# Substitutions in a minibinder against RlpA

The target was the probable endolytic peptidoglycan transglycosylase RlpA from a Verrucomicrobiae bacterium.

Target sequence: MTEKWYALTGLAALAFLGVSCQSTSLTNSDFYEPARSSHGETQHGSASWYSVRTNGRRTASGVPLSDHEYTAAHRSLPFGTLVKVTNQRNGRSQIVRITDRGPYIRGRIIDVSKKTADELDMVRSGVIPVEIEVLRAPNQA

Starting binder: MSEEEREMLENRLAFLQSDKADLLALREEVRNDPEPKNSVEEMERYINRVLANDEKRMAEIRAALAA

A model of the two together, with the target as the first chain:
Amino acid sequence: MTEKWYALTGLAALAFLGVSCQSTSLTNSDFYEPARSSHGETQHGSASWYSVRTNGRRTASGVPLSDHEYTAAHRSLPFGTLVKVTNQRNGRSQIVRITDRGPYIRGRIIDVSKKTADELDMVRSGVIPVEIEVLRAPNQA
Amino acid sequence: MSEEEREMLENRLAFLQSDKADLLALREEVRNDPEPKNSVEEMERYINRVLANDEKRMAEIRAALAA
Repeated sequence: MTEKWYALTGLAALAFLGVSCQSTSLTNSDFYEPARSSHGETQHGSASWYSVRTNGRRTASGVPLSDHEYTAAHRSLPFGTLVKVTNQRNGRSQIVRITDRGPYIRGRIIDVSKKTADELDMVRSGVIPVEIEVLRAPNQA
Repeated sequence: MSEEEREMLENRLAFLQSDKADLLALREEVRNDPEPKNSVEEMERYINRVLANDEKRMAEIRAALAA
């Protein structure tokens, strides 16, 4: 396996390490968001869903994906963040925990678990407009 | 049950207990928020839904560990 690329597909680990070592200014700057604090912040975009059948159980956080838990993938929110996802077509909402990275498609801001997609009534639609609101940053070190 | 299976179930149980703790903390924050952005009743409903799901999952795991 000449795949330094493969080691880089474990990229969350390397990016994680780089953030801890080199990104003091970036991390501090990004984390020192002004009065618009990380909780209560909203984002708008589209959401899709994913499942164990299509994605397997591996996630970037190491917490296994389950079709029976309320979890989601987000590009940048810390693992463990609790967010409220609102399906803007029908007004349904659900709280989820960020456990994974992605999606990396412009306009797609979150992929939710199968359980969450059922709750939001979005399984058949596949892709829906959403608002997400950060409720609580992770309590872990 | 194998030792490996027992360990996996115990680890899953610990994860769910941690998730429950975070949700309980969020529920307290919602109830104590002097300027709530969201309906407290709606937020508690969403939180309690996840808590109930976590409890169901934990009960299933505890039953499997006891067998």

All structures described here, and all gains, losses and ties in binding, were computed rather than measured.

## 1. Arg12Tyr

The Arg12Tyr variant was expected to be a much weaker binder than its parent, the starting design. In the binder's first helix, Arg12 had formed a salt bridge with target Glu69. The variant could not be placed reliably on the target, leaving the cause uncertain.

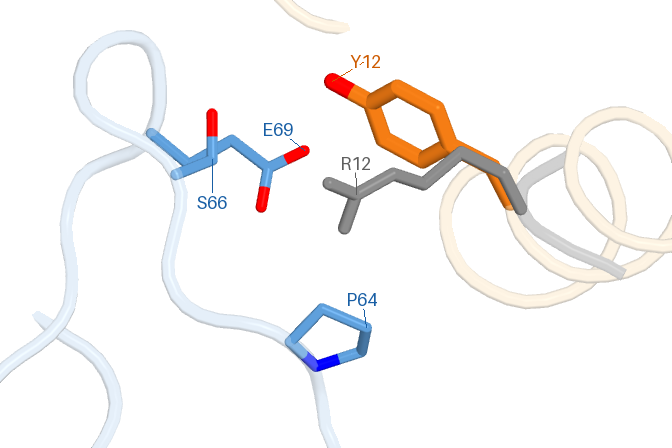
Arg12Tyr overlaid on the parent's pose near target Pro64, Ser66 and Glu69, with the old side chain gray, the new orange and target residues blue. The close-ups each come from a single predicted structure, whose polar contacts are dashed; a bond that most other predictions lack is treated as absent in the text.

## 2. Met8Phe and Tyr46Arg

Combining Met8Phe with Tyr46Arg left predicted binding about the same. Met8 had grazed target Arg57, whereas Phe8 rested on target Pro64. In the second helix, Arg46 kept tyrosine's contact with target Ile95 but exchanged other packing for a hydrogen bond to the target's Ser93 backbone and a salt bridge to its Glu119. Neither substitution was kept.

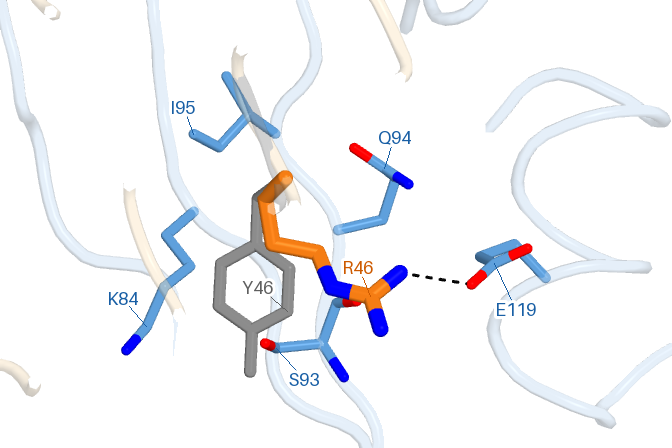
Tyr46Arg among target Lys84, Ser93, Gln94, Ile95 and Glu119.

## 3. Val40Gln

A much weaker binder was expected from Val40Gln. Val40, in the second helix, had no persistent target contact, and the variant had no dependable bound model, so contacts did not explain the loss.

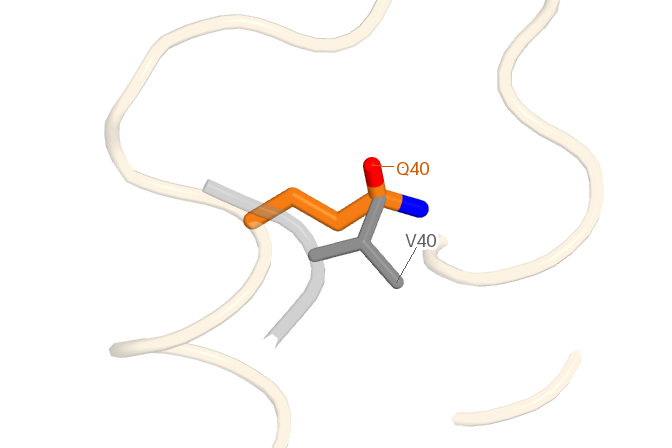
Val40Gln overlaid on the parent's pose, with no target residue near enough to draw.

## 4. Tyr46Met and Val50Met

With Tyr46Met and Val50Met, the design was expected to be a much stronger binder, and it became the parent. Met46 preserved packing against target Lys84, Ser93 and Ile95 and added Gln94. Met50 retained target Tyr70 and also reached Ile95, which binder Ile47 no longer touched. Flexible nonpolar chains probably fitted this patch more closely, although the two contributions were not separated.

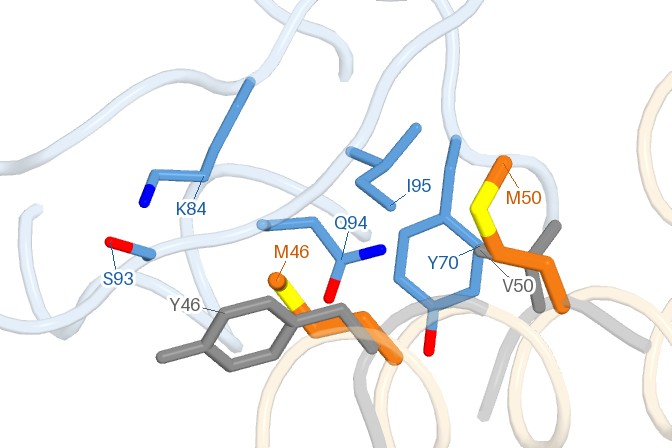
Tyr46Met and Val50Met beside target Tyr70, Lys84, Ser93, Gln94 and Ile95.

## 5. Met50Ile

Met50Ile was expected to give a weaker binder. Isoleucine still touched target Tyr70 and Ile95, but binder Met43 lost its contact with Ile95. A shorter, branched chain may have fitted less well despite being similarly nonpolar.

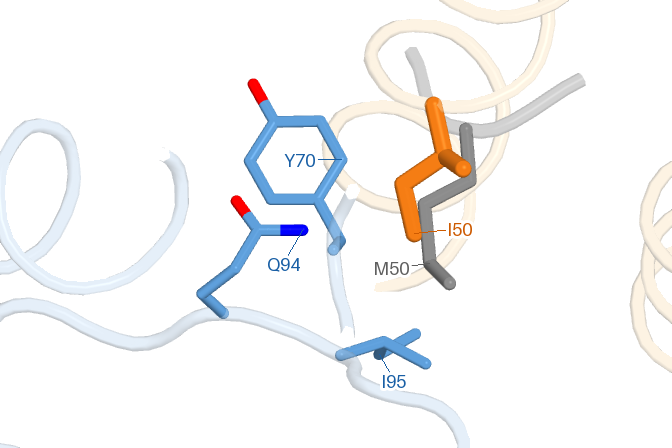
Met50Ile beside target Tyr70, Gln94 and Ile95.

## 6. Asn11Arg

Asn11Arg strengthened predicted binding and was carried forward. Asn11 had lacked a steady partner, whereas arginine hydrogen-bonded to the backbone of target Gly62 and lay against Pro64. Binder Met8 also gained packing against target Arg57 and Pro64, and binder Phe15 against target Thr71. Fuller engagement of the first helix plausibly accounted for the gain.

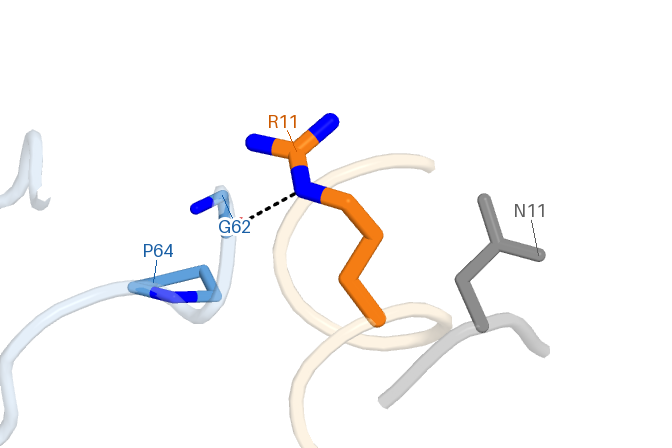
Asn11Arg near target Gly62 and Pro64.

## 7. Arg11Gln and Arg12Tyr

The variant carrying Arg11Gln and Arg12Tyr was expected to bind about as well as the parent, which was retained. Gln11 left target Gly62 and Pro64 for a hydrogen bond to target Arg58. Tyr12 hydrogen-bonded to target Ser66 and Glu69, replacing the salt bridge. Tyrosine, costly in the starting design, was thus tolerated in this setting.

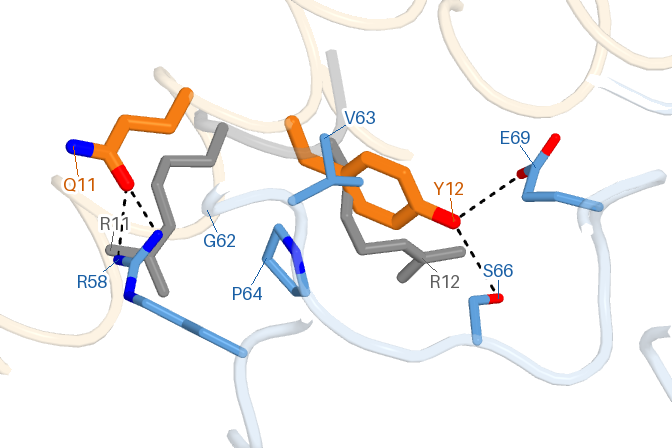
Arg11Gln and Arg12Tyr among target Arg58, Gly62, Pro64, Ser66 and Glu69.

## 8. Arg12Gln

Arg12Gln was expected to make a stronger binder and joined the parent. Arginine had engaged target Pro64, Ser66 and Glu69, which glutamine only brushed. Meanwhile, Glu69 gained a hydrogen bond from binder Asn53 and a salt bridge from binder Arg57. The smaller, neutral residue may have freed this carboxylate to pair with the second helix.

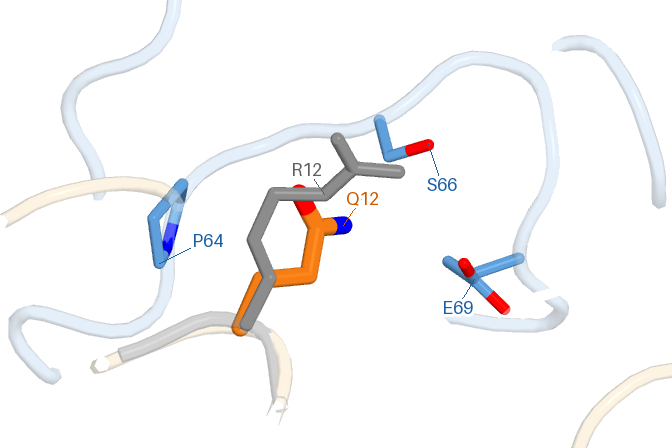
Arg12Gln near target Pro64, Ser66 and Glu69.

## 9. Leu26Gln and Met43Phe

Predicted binding fell sharply with Leu26Gln and Met43Phe. Leu26 had rested against target Leu82, Leu135 and Arg136, and Met43 against target Ile95 and Leu135. No reliable pose emerged for the variant. Either a polar amide or a rigid ring could have disturbed this largely nonpolar patch.

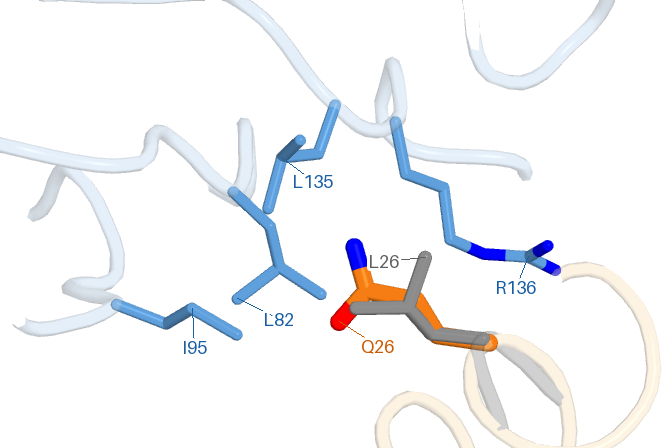
Leu26Gln overlaid on the parent's pose beside target Leu82, Ile95, Leu135 and Arg136.

## 10. Asp22Tyr

The Asp22Tyr variant was expected to be a far weaker binder. Aspartate had formed a salt bridge with target Arg97, while tyrosine lay against target Gly80, Ala137 and Pro138. The new packing apparently could not replace the charge pair.

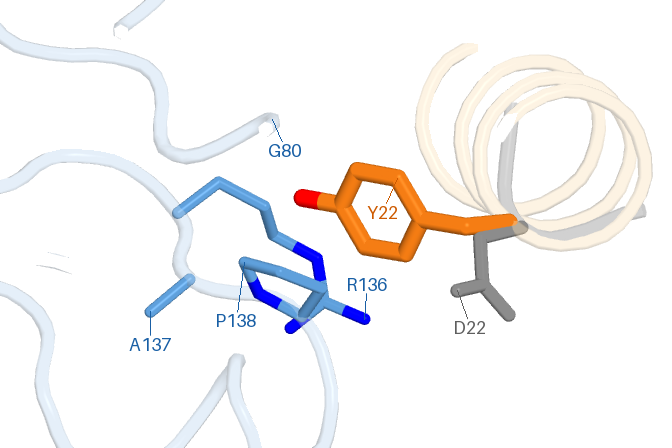
Asp22Tyr near target Gly80, Arg136, Ala137 and Pro138, with the parent overlaid on the variant's pose.

## 11. Leu16Phe

Leu16Phe greatly weakened predicted binding. Leucine had scarcely reached target Glu69, and phenylalanine pressed against it. Binder Met8 lost its packing, and binder Arg11 its hydrogen bond to target Gly62, suggesting that the added bulk unsettled the first helix.

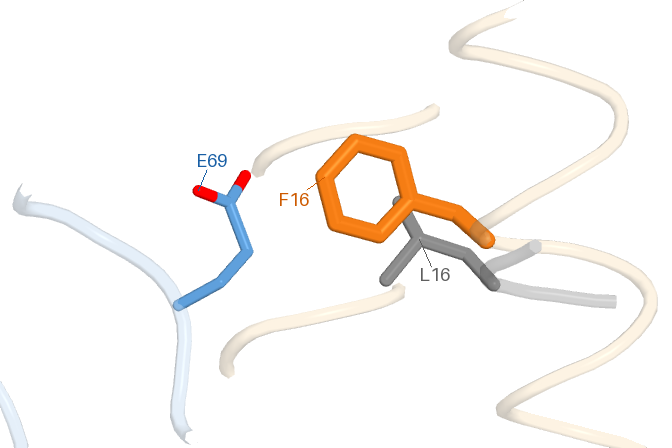
Leu16Phe beside target Glu69.

## 12. Arg11Leu and Arg49Asn

Little change in binding was expected from Arg11Leu with Arg49Asn, and the parent stood. Leu11 kept contact with target Pro64 without the bond to Gly62. Asn49 traded arginine's links to target Gln94 and Glu119 for a hydrogen bond to target Tyr70. Neither arginine appeared indispensable, although opposing effects could have cancelled.

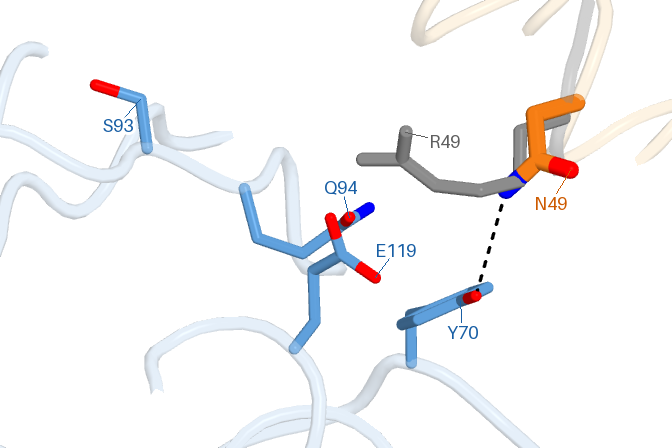
Arg49Asn among target Tyr70, Ser93, Gln94 and Glu119.

## 13. Met8Leu and Arg49Gln

Met8Leu with Arg49Gln was expected to give a comparable binder and was not adopted. Leu8 held target Pro64 but lost target Arg57. Gln49, like asparagine, bonded to target Tyr70, again suggesting that the salt bridge to Glu119 was replaceable.

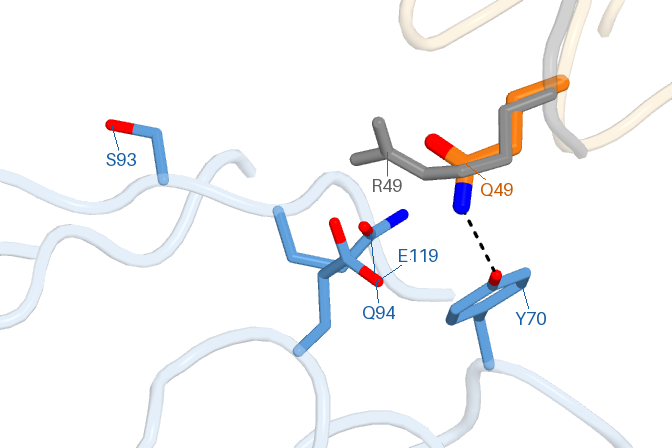
Arg49Gln among target Tyr70, Ser93, Gln94 and Glu119.

## 14. Phe15Val

A weaker binder was expected from Phe15Val. The ring had spanned target Val63, Thr71, Arg97 and Thr99, of which valine reached only Val63. Binder Arg11 also lost its hold on the target loop. Valine was probably too small to cover this surface.

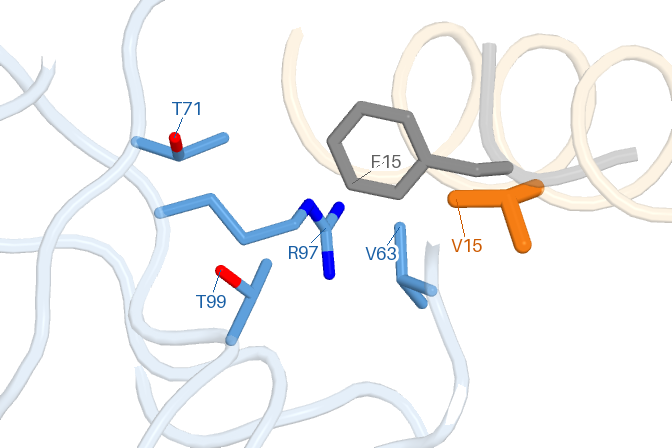
Phe15Val among target Val63, Thr71, Arg97 and Thr99.

## 15. Glu29Ala

Glu29Ala left expected binding essentially unchanged and was not kept. It removed a salt bridge to target Arg136 and supplied no lasting contact in return. That pair seemed to contribute little, as is common when water competes for charged groups.

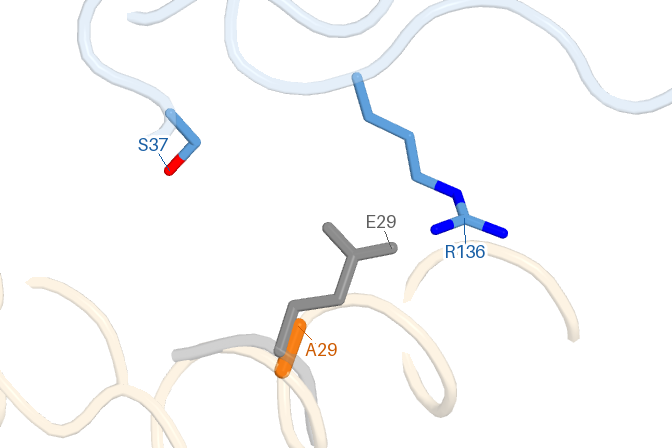
Glu29Ala near target Ser37 and Arg136.

## 16. Leu16Arg

With Leu16Arg, the design was expected to be a much weaker binder. Arginine turned a glancing contact with target Glu69 into a salt bridge, but binder Arg11, Met43 and Asn53 lost contacts with target Gly62, Ile95 and Lys115, respectively. As with phenylalanine, a larger residue here seemed to gain locally at the expense of the wider interface.

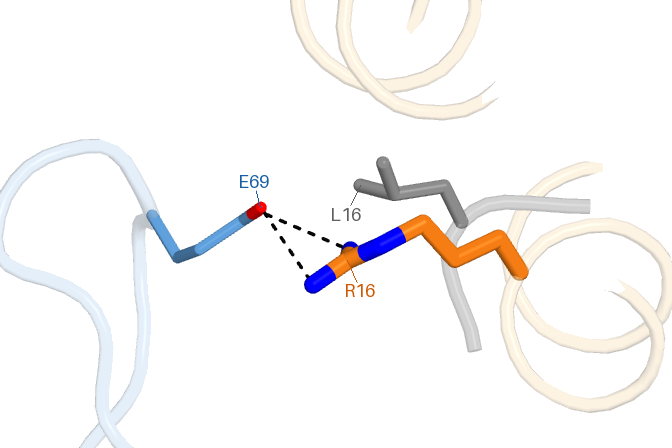
Leu16Arg beside target Glu69.

## 17. Asp22Tyr and Met50Val

Together, Asp22Tyr and Met50Val were expected to yield a weaker binder. Tyr22 lay against target Arg97, Arg136 and Pro138 without the salt bridge, and Val50 kept target Tyr70 but lost Ile95. The decline was smaller than with Asp22Tyr alone, perhaps because Arg97 still met the ring and gained a hydrogen bond with binder Ser18.

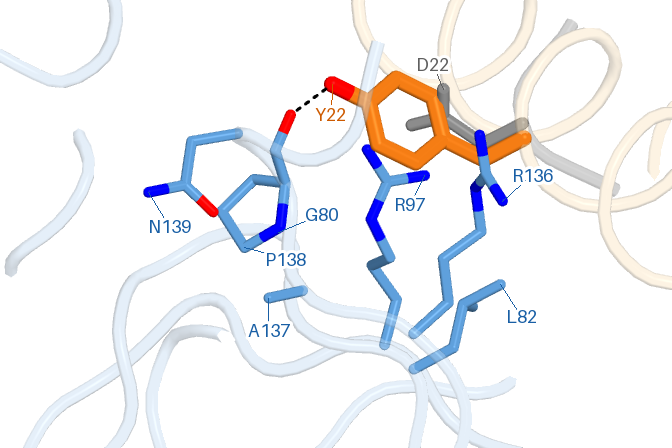
Asp22Tyr among target residues including Leu82, Arg97, Arg136 and Pro138.

## 18. Asn38Gln and Arg57Phe

Pairing Asn38Gln with Arg57Phe caused a large drop in predicted binding. In the binder's loop, Gln38 kept the hydrogen bond to target Lys84 but lost that to Glu133, which also lost its salt bridge with binder Lys37. Binder Phe57 touched target Ser66 and Glu69 but could not replace arginine's charge. Lost pairing at either target glutamate could have been responsible.

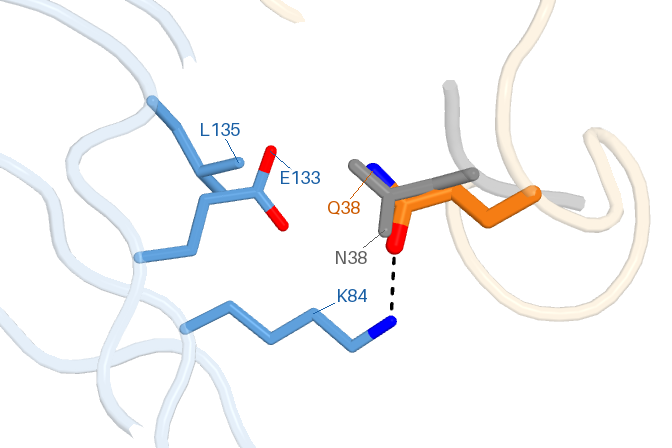
Asn38Gln near target Lys84, Glu133 and Leu135.

## 19. Arg11Phe and Met50Gln

The variant with Arg11Phe and Met50Gln was expected to be a weaker binder. Phe11 rested on target Gly62 and Pro64 without the backbone hydrogen bond. Gln50 kept target Tyr70 and bonded to Gln94, but both it and binder Met43 lost target Ile95. Reduced nonpolar packing was a plausible cause, though neither substitution was tested alone.

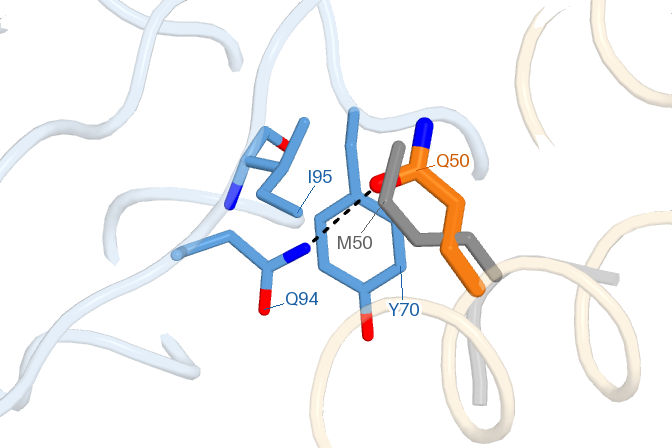
Met50Gln beside target Tyr70, Gln94 and Ile95.

## The resulting design and the target's preferences

The best design carried Asn11Arg, Arg12Gln, Tyr46Met and Val50Met. Its interface was confidently modelled, and it was expected to be a much stronger binder than the starting design.

Final binder: MSEEEREMLERQLAFLQSDKADLLALREEVRNDPEPKNSVEEMERMINRMLANDEKRMAEIRAALAA

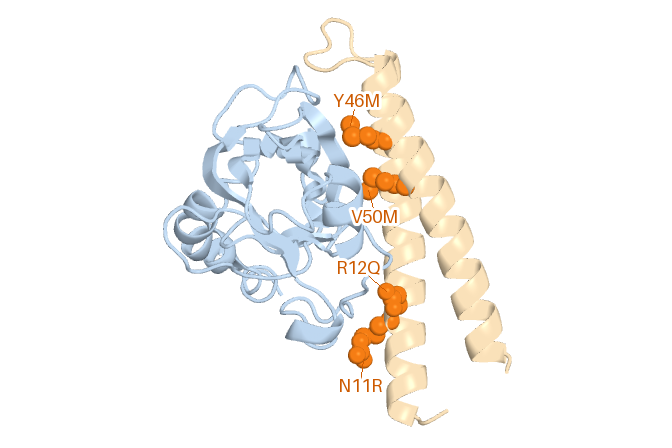
The final complex, with the target pale blue, the binder pale orange and side chains that differ from the start as orange spheres.

The predictions favored flexible nonpolar side chains around target Ile95 and Tyr70, supplied by binder Met43, Met46 and Met50, with binder Leu26 covering target Leu82 and Leu135. Along the first helix, they favored a large ring at position 15, a residue able to engage the target loop at 11, and glutamine over arginine at 12. The preferred polar pairings joined binder Asp22 to target Arg97, binder Lys37 and Asn38 to target Glu133, and binder Asn53 and Arg57 to target Glu69, although only Asp22 was tested singly.

Salt bridges from binder positions 29 and 49 appeared dispensable. The predictions argued against enlarging binder Leu16, shrinking Phe15, exchanging Met50 for a branched or polar residue, and introducing tyrosine at 22 or glutamine at 40.